Client: My nanobody covers a surface of a Pyrodictiaceae YkgJ family cysteine cluster protein where acidic loops border a hydrophobic patch.

Target: MPVLQLALRLQGLVLNHHPLERRLNFLRRNTVKILLSVSTSPPELRLACSIGSRYCAKCCYGTEMPLSKEDIKRIMSLGYEIHEFVKVEADGIPRLKNVNGHCVFLDEDTGRCKIYPWRPLGCRLYPLVYVDGTGPGFDEYCPLVKLLTDDEKNLIIKRLGKYLLKLVEEVYG

Starting nanobody: QLQLVESGGGLVQAGGSMRLSCAASRNIERLTMGWHRQAPGKQRELVAKISGDSTVYADSVKGRFTISRDNTKNTVYLQMNSLKVEDTAVYYCAALRTEFGRRYWGQGTQVTVSS

Computed backbone of the complex, before any changes:
């Protein structure tokens, strides 16, 4: 699991006490860089979406995340009925259902997903998304995207882009 | 489908100001909204976009143009100040469903800046 870029940043801060206060202030302003994690088994991108016990959850409000057949099957295996979490739009694409303006699986009290280990592939890759006519990119709706460097964005695409493209091919054909 | 209707274009003298509006047929809060422009003989280029609280501007318009939106009116705006002759173009409203979505375009509105 290559979190090398994040690990190098954390190692530098731990090993250097006098610059540590300056680096800690920098890292607090750029929290996403401390906790960036890229996994390919299972495919997952994690950003530091919170400090403390609460999560940002902004991406779970008004979501239109498409669902693969595998996503639907996995979530149904937890005991959910398809109509509880799937909305099919006029384009025929199954998408996450919202209730009261947020994803049905969002626990608003904590900002945590009720099915986090079983999240749809698109949610595991978010804010890495596919933009029709452009290709892989990052959803700037997520406030942490602006803190990603171009090198970090390129690494994320290099490691996770194929899973993104698989999802796109299934959903859009 | 998503429909976008631009308004506010026209003729303006250099140094002047103009505000463009784009009314959308659905709620835009979760969308990336933007303005693009196409000058005669040139390719369409991004001018500004807004996604959540994040804004991005082309270098040629930074400090002069401001993108904003009113989610209750499903409308996005482009405030254009200190206009230059080179800002003359057809301005297009664009909307993007960034969670694996498609881009939608308005019909465009002409902005002409005279010296």
């Amino acid at each position: 699991m290559p979190v090398l870029q994040l690990a190098l940043r954390l190692q530098g801060l731990v090993l250097n006490h006098h610059p540590l206060e300056r680096r800690l202030n920098f890292l607090r302003r750029n929290t996403v860089k401390i906790l960036l994690s890229v996994s390919t088994s299972p495919p997952e991108l994690r950003l530091a979406c919170s400090i403390g016990s609460r999560y940002c959850a902004k991406c779970c409000y008004g979501t239109e995340m498409p669902l693969s057949k595998e996503d639907i099957k996995r979530i149904m295996s937890l005991g959910y009925e398809i109509h509880e979490f799937v909305k099919v739009e006029a384009d025929g694409i199954p998408r996450l259902k919202n209730v009261n303006g947020h994803c049905v699986f969002l626990d608003e009290d904590t900002g945590r997903c009720k099915i986090y280990p079983w999240r749809p592939l698109g949610c595991r890759l978010y804010p890495l998304v596919y933009v029709d006519g452009t290709g892989p990119g990052f959803d700037e709706y997520c406030p942490l995207v602006k803190l990603l460097t171009d090198d970090e964005k390129n690494l994320i695409i290099k490691r996770l882009g194929k899973y993104l493209l698989k999802l796109v091919e299934e959903v859009y054909g | 489908q998503l429909q976008l209707v631009e308004s506010g274009g026209g003729l303006v003298q250099a140094g002047g100001s103009m505000r463009l509006s784009c009314a959308a047929s659905r709620n835009i809060e979760r969308l990336t909204m933007g303005w693009h422009r196409q000058a005669p003989g040139k390719q369409r280029e991004l001018v500004a976009k807004i996604s959540g609280d994040s804004t991005v501007y082309a270098d040629s318009v930074k400090g002069r143009f401001t993108i904003s939106r009113d989610n209750t009116k499903n409308t996005v705006y482009l405030q254009m100040n200190s206009l230059k002759v080179e800002d003359t173009a057809v301005y297009y409203c664009a909307a993007l469903r960034t969670e694996f979505g498609r881009r939608y375009w308005g019909q465009g509105t002409q902005v002409t800046v005279s010296s």

Consultant: Every structure and outcome here comes from computation, not experiment. Numbering is sequential along each chain, without an antibody scheme. Each mutant alters the template, meaning the best nanobody so far.

Client: Take arginine 97 to tyrosine and phenylalanine 100 to glycine, in CDR3. Arg97 forms salt bridges with target Glu64 and Glu89; Phe100 rests against the hydrophobic patch, including target Met65, Val129 and Leu164.

Consultant: The calculation strongly disfavors this mutant, and no reliable pose emerges. Losing the bridges and the packing together may leave too little to anchor the loop.

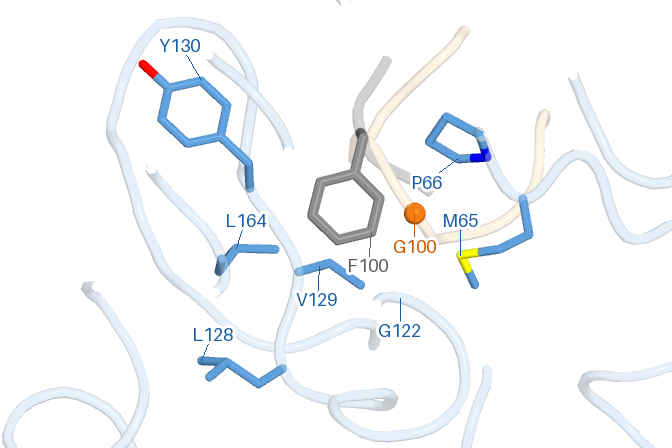
Phenylalanine 100 to glycine near target Met65 and Val129, with the old side chain gray, the new residue orange and the target blue. Only one of the repeated predictions is pictured each time, with dashes for its possible hydrogen bonds; a bond that most other predictions lack is treated as absent in the text.

Client: What about glycine 52 to aspartate, serine 54 to glycine, arginine 97 to tyrosine and phenylalanine 100 to threonine? The first two, in CDR2, only graze the target.

Consultant: It is a far poorer predicted binder, with no dependable placement. The same CDR3 side chains are lost, plausibly without compensation.

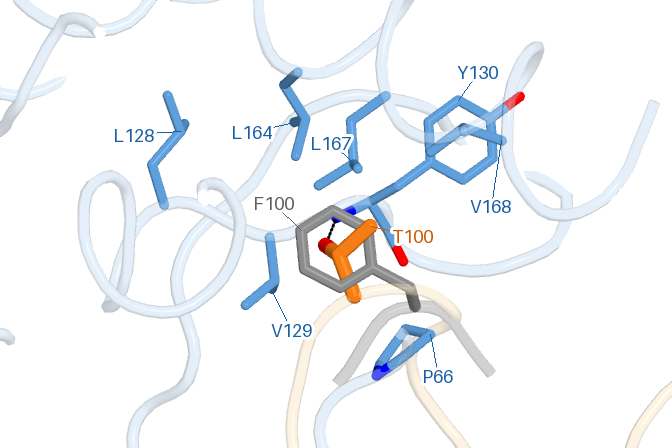
Phenylalanine 100 to threonine near target Pro66, Val129 and Leu164.

Client: And glutamate 99 to lysine with arginine 102 to tryptophan? Glu99 hydrogen-bonds to target Thr63 and the Glu64 backbone; Arg102 brushes target Asp132.

Consultant: The pair is heavily disfavored by the calculation, leaving the pose uncertain. Lysine's side chain cannot accept hydrogen bonds, which may matter, though tryptophan could contribute.

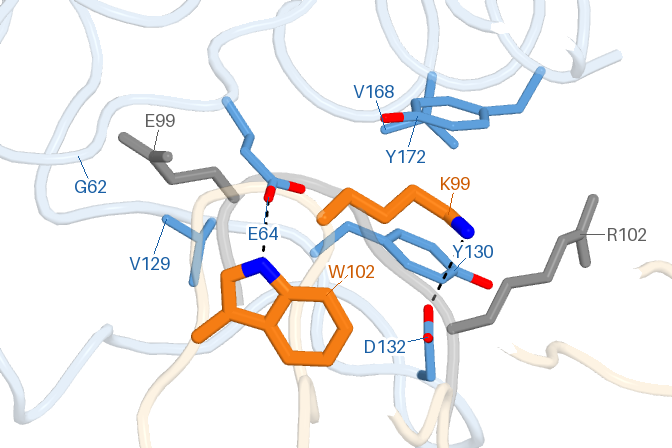
Glutamate 99 to lysine and arginine 102 to tryptophan, with target Glu64 and Asp132.

Client: How about leucine 96 to tyrosine with glutamate 99 to glutamine? Leu96 lies against target Val131.

Consultant: This is a better predicted binder and becomes the template. Tyr96 keeps that contact, while Gln99 hydrogen-bonds to target Thr63 and the Glu64 and Met65 backbones. A neutral amide may suit this acidic loop, but neither change is isolated.

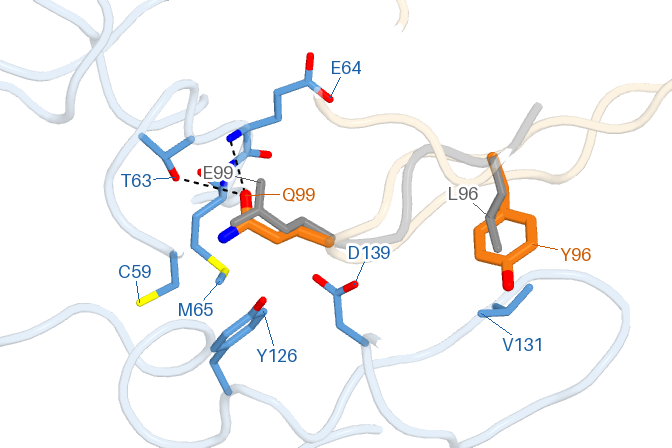
Leucine 96 to tyrosine and glutamate 99 to glutamine, with target Thr63, Met65 and Val131.

Client: Consider arginine 97 to histidine with phenylalanine 100 to glycine. The old residues still hold their salt bridges and hydrophobic packing, respectively.

Consultant: The calculation favors it, so both carry forward. His97 hydrogen-bonds to the target's Gly62 backbone and leans on Glu64; Gly100 makes little contact. The phenyl ring appears dispensable here, perhaps because binder His97 and Gln99 secure the loop.

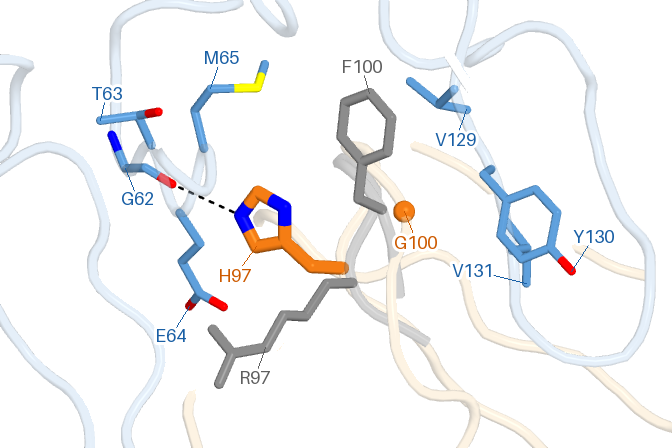
Arginine 97 to histidine and phenylalanine 100 to glycine, with target Gly62, Glu64 and Val129.

Client: What of glutamate 29 to tryptophan, arginine 30 to asparagine, serine 51 to lysine and histidine 97 to arginine? In CDR1, Glu29 skims target Tyr141 and Arg30 bonds to the target's Cys59 and Tyr61 backbones. Ser51 touches target Glu140 and Tyr141.

Consultant: This much poorer predicted binder has no trustworthy pose. Asparagine may be too short to replace Arg30, though any of the changes could be responsible.

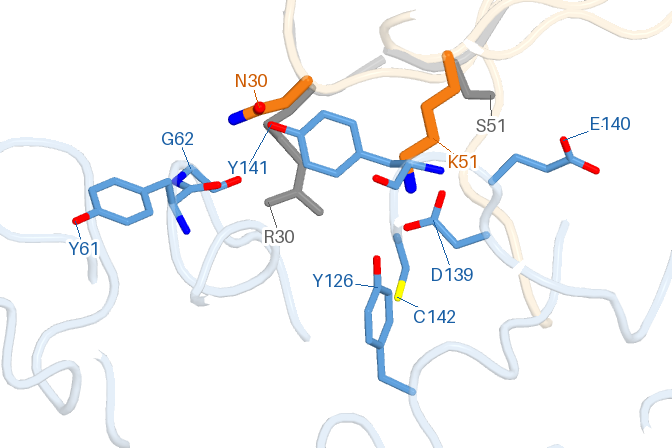
Arginine 30 to asparagine and serine 51 to lysine, overlaid on the earlier pose near target Tyr61 and Glu140.

Client: Take arginine 26 to tyrosine, leucine 31 to phenylalanine, glycine 52 to isoleucine and glycine 101 to histidine. Arg26 pairs with target Glu64, Leu31 lacks a steady partner, Gly52 grazes target Tyr141, and Gly101 bonds backbone to backbone with target Tyr130 and Asp132.

Consultant: The set is favored by the calculation and becomes the template. The pose shifts: Ile52 meets target Glu140 and Tyr141, His101 meets target Tyr130, Asp132 and Tyr172, and binder Glu29 pairs with target Lys58. Tyr26 and Phe31 hardly engage, so added packing at the former glycines may explain the gain.

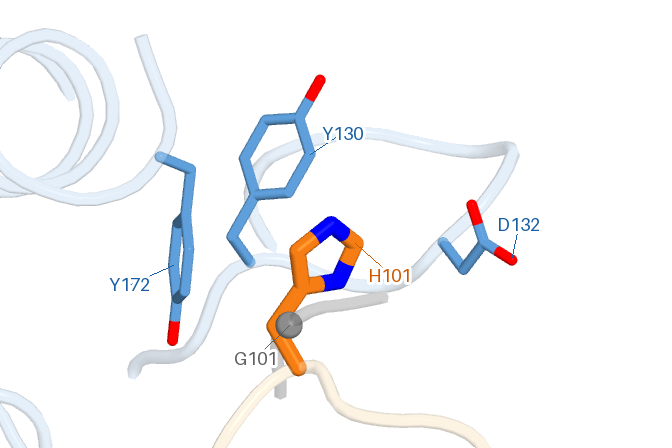
Glycine 101 to histidine, with target Tyr130, Asp132 and Tyr172.

Client: And serine 51 to histidine with glutamine 99 to valine? Ser51 now hydrogen-bonds to target Glu140, and Gln99 to target Thr63 and the Cys59 and Glu64 backbones.

Consultant: That gives a poorer predicted binder. His51 bonds to target Asp139 instead. Val99 still contacts target Met65 and Tyr126 but loses the hydrogen bonds, suggesting that packing cannot replace them.

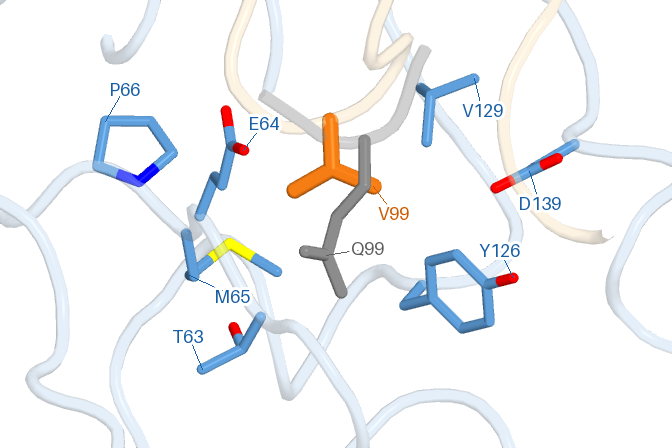
Glutamine 99 to valine, with target Thr63, Met65 and Tyr126.

Client: What about tyrosine 96 to serine with histidine 97 to phenylalanine? Tyr96 now bonds to the target backbone at Tyr130 and Asp132, and His97 at Gly62.

Consultant: The calculation strongly disfavors it. In a different pose, Ser96 has no stable contact and Phe97 lies against target Val129, Val131 and Asp139. The lost bonds probably help orient CDR3.

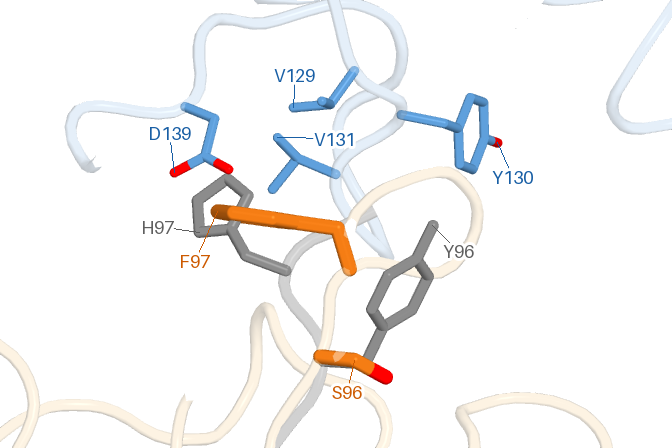
Tyrosine 96 to serine and histidine 97 to phenylalanine near target Val129 and Val131, with the old binder overlaid on the new pose.

Client: Consider tyrosine 96 to asparagine, glycine 100 to tyrosine, arginine 103 to asparagine and tyrosine 104 to arginine. Gly100's backbone bonds to target Arg95 and Tyr172, Arg103 pairs with target Asp132, and Tyr104 bonds to target Glu64.

Consultant: It is a far poorer predicted binder. Tyr100 reaches target Asp91 and Arg104 pairs with target Glu64, but both asparagines largely disengage. Losses around target Asp132 may outweigh the gains.

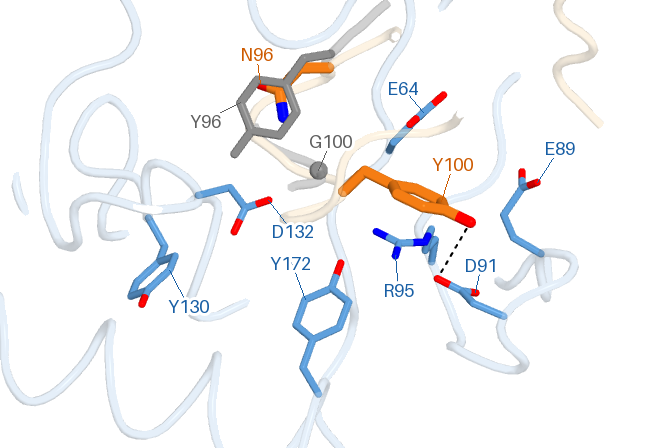
Glycine 100 to tyrosine and tyrosine 96 to asparagine, with target Asp91, Arg95 and Asp132.

Client: How about arginine 30 to tryptophan, histidine 97 to arginine, glycine 100 to glutamate and arginine 102 to lysine? Arg30 links target Asp139 with the Cys59, Tyr61 and Gly62 backbones; Arg102 pairs with target Glu89 and Asp91.

Consultant: This is heavily disfavored by the calculation, with no convincing pose. Tryptophan cannot reproduce arginine's network, and glutamate adds negative charge near an acidic surface; either might contribute.

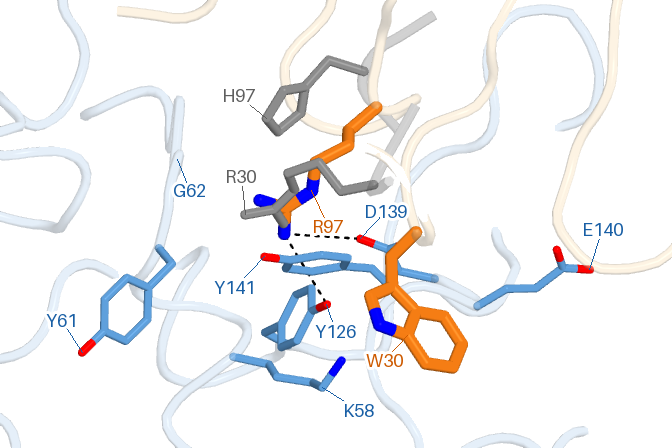
Arginine 30 to tryptophan and histidine 97 to arginine, with target Gly62 and Asp139.

Client: And arginine 30 to lysine with isoleucine 52 to leucine? Both old residues touch target Tyr141.

Consultant: The result is a much poorer predicted binder. Both still touch Tyr141, but Lys30 loses target Asp139 and retains only the Tyr61 backbone bond, while Leu52 loses target Glu140. Shape seems to matter beyond charge or hydrophobicity.

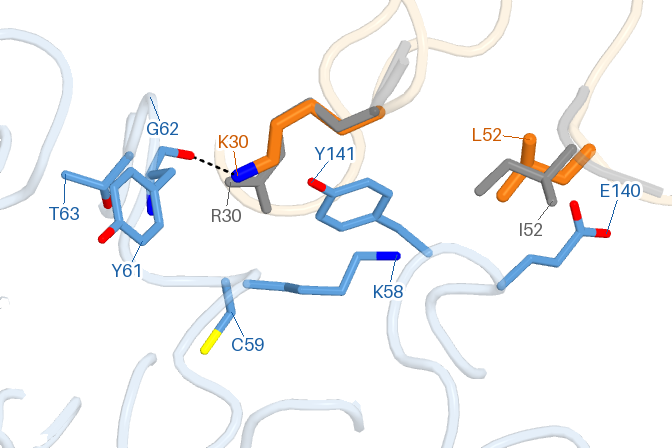
Arginine 30 to lysine and isoleucine 52 to leucine, with target Tyr61, Glu140 and Tyr141.

Client: Take threonine 98 to glycine with glycine 100 to serine. Thr98 sits against target Val129 and Asp139.

Consultant: The calculation sharply disfavors them. Ser100 gains a hydrogen bond to target Glu64, but Gly98 scarcely reaches the surface. Lost packing or altered loop flexibility could be the cost.

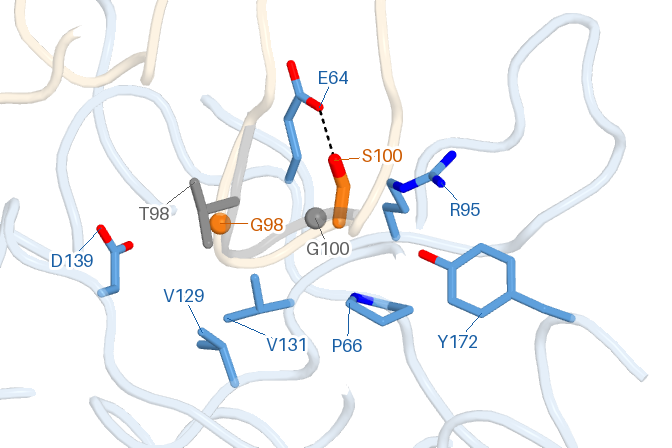
Threonine 98 to glycine and glycine 100 to serine, with target Glu64, Val129 and Asp139.

Client: What of histidine 97 to arginine with glutamine 99 to histidine? Both old residues bond to the target loop around Thr63.

Consultant: It is a far poorer predicted binder. Yet Arg97 adds a salt bridge to target Glu64, and His99 keeps the Thr63 bond. These contacts don't explain the drop; binder Glu29 losing target Lys58 and Tyr141 might.

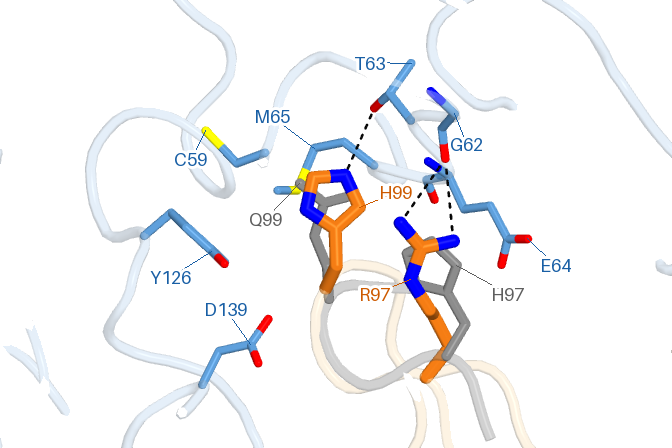
Histidine 97 to arginine and glutamine 99 to histidine, with target Thr63 and Glu64.

Client: And aspartate 53 to glycine with glutamine 99 to glutamate? Asp53 pairs with target Lys146, close to the like-charged Glu140.

Consultant: This mutant is strongly disfavored by the calculation and cannot be placed reliably. Removing a salt bridge while restoring negative charge beside target Glu64 may be why.

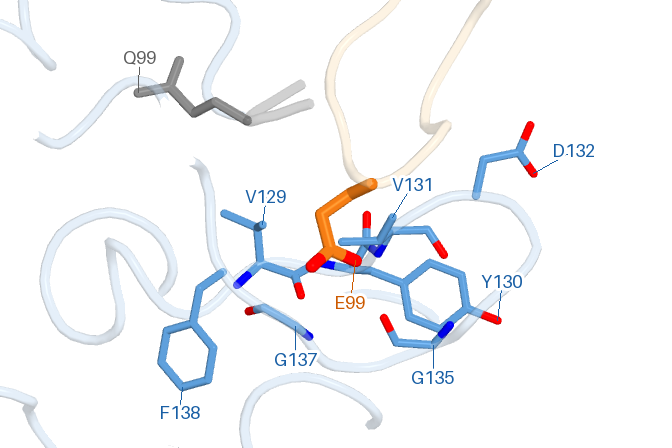
Glutamine 99 to glutamate, overlaid on the earlier pose, with target Val129, Tyr130 and Asp132.

Client: How about arginine 30 to proline with glutamine 99 to methionine? Both old side chains bond to the target's Cys59 backbone.

Consultant: That makes a much poorer predicted binder, differently posed. Pro30 makes a backbone bond with target Asp132, and Met99 moves onto the hydrophobic patch. Losing both polar anchors probably permits the rearrangement.

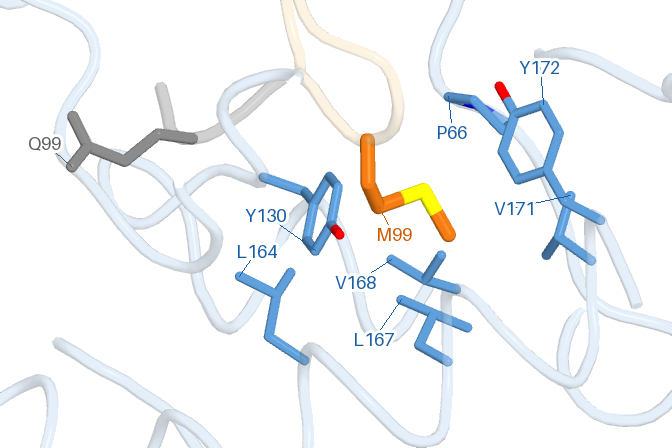
Glutamine 99 to methionine near target Pro66, Leu164 and Val168, with the old binder overlaid on the new pose.

Client: Which design is best overall?

Consultant: The template carrying Tyr26, Phe31, Ile52, Tyr96, His97, Gln99, Gly100 and His101, a far better predicted binder than the start.

Its sequence: QLQLVESGGGLVQAGGSMRLSCAASYNIERFTMGWHRQAPGKQRELVAKISIDSTVYADSVKGRFTISRDNTKNTVYLQMNSLKVEDTAVYYCAAYHTQGHRRYWGQGTQVTVSS

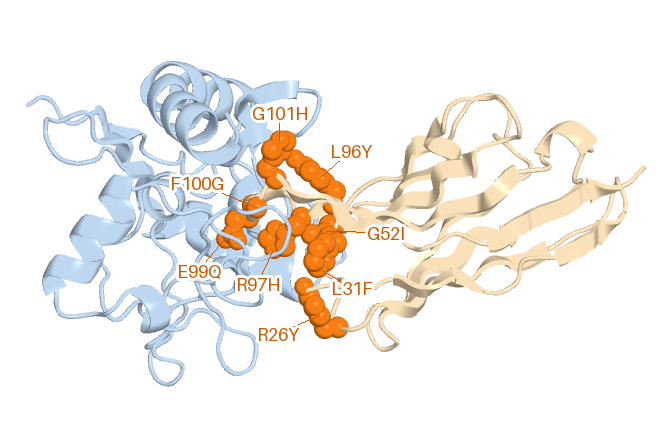
The final complex, with the target pale blue, the binder pale orange and changed side chains as orange spheres.

Client: So what does this target want?

Consultant: The predictions favor side chains that hydrogen-bond to its backbone: binder Arg30, His97 and neutral Gln99 along target Cys59 to Glu64, and binder Tyr96 at target Tyr130 and Asp132. They also favor packing from binder Ile52, Thr98 and His101, a small Gly100 in this setting, and salt bridges from binder Glu29, Asp53, Arg102 and Arg103.

They argue against replacing binder Arg30, even with lysine, shrinking positions 96 or 98, or making position 99 charged or hydrophobic. Since the changes come in groups, each single-position preference remains an inference.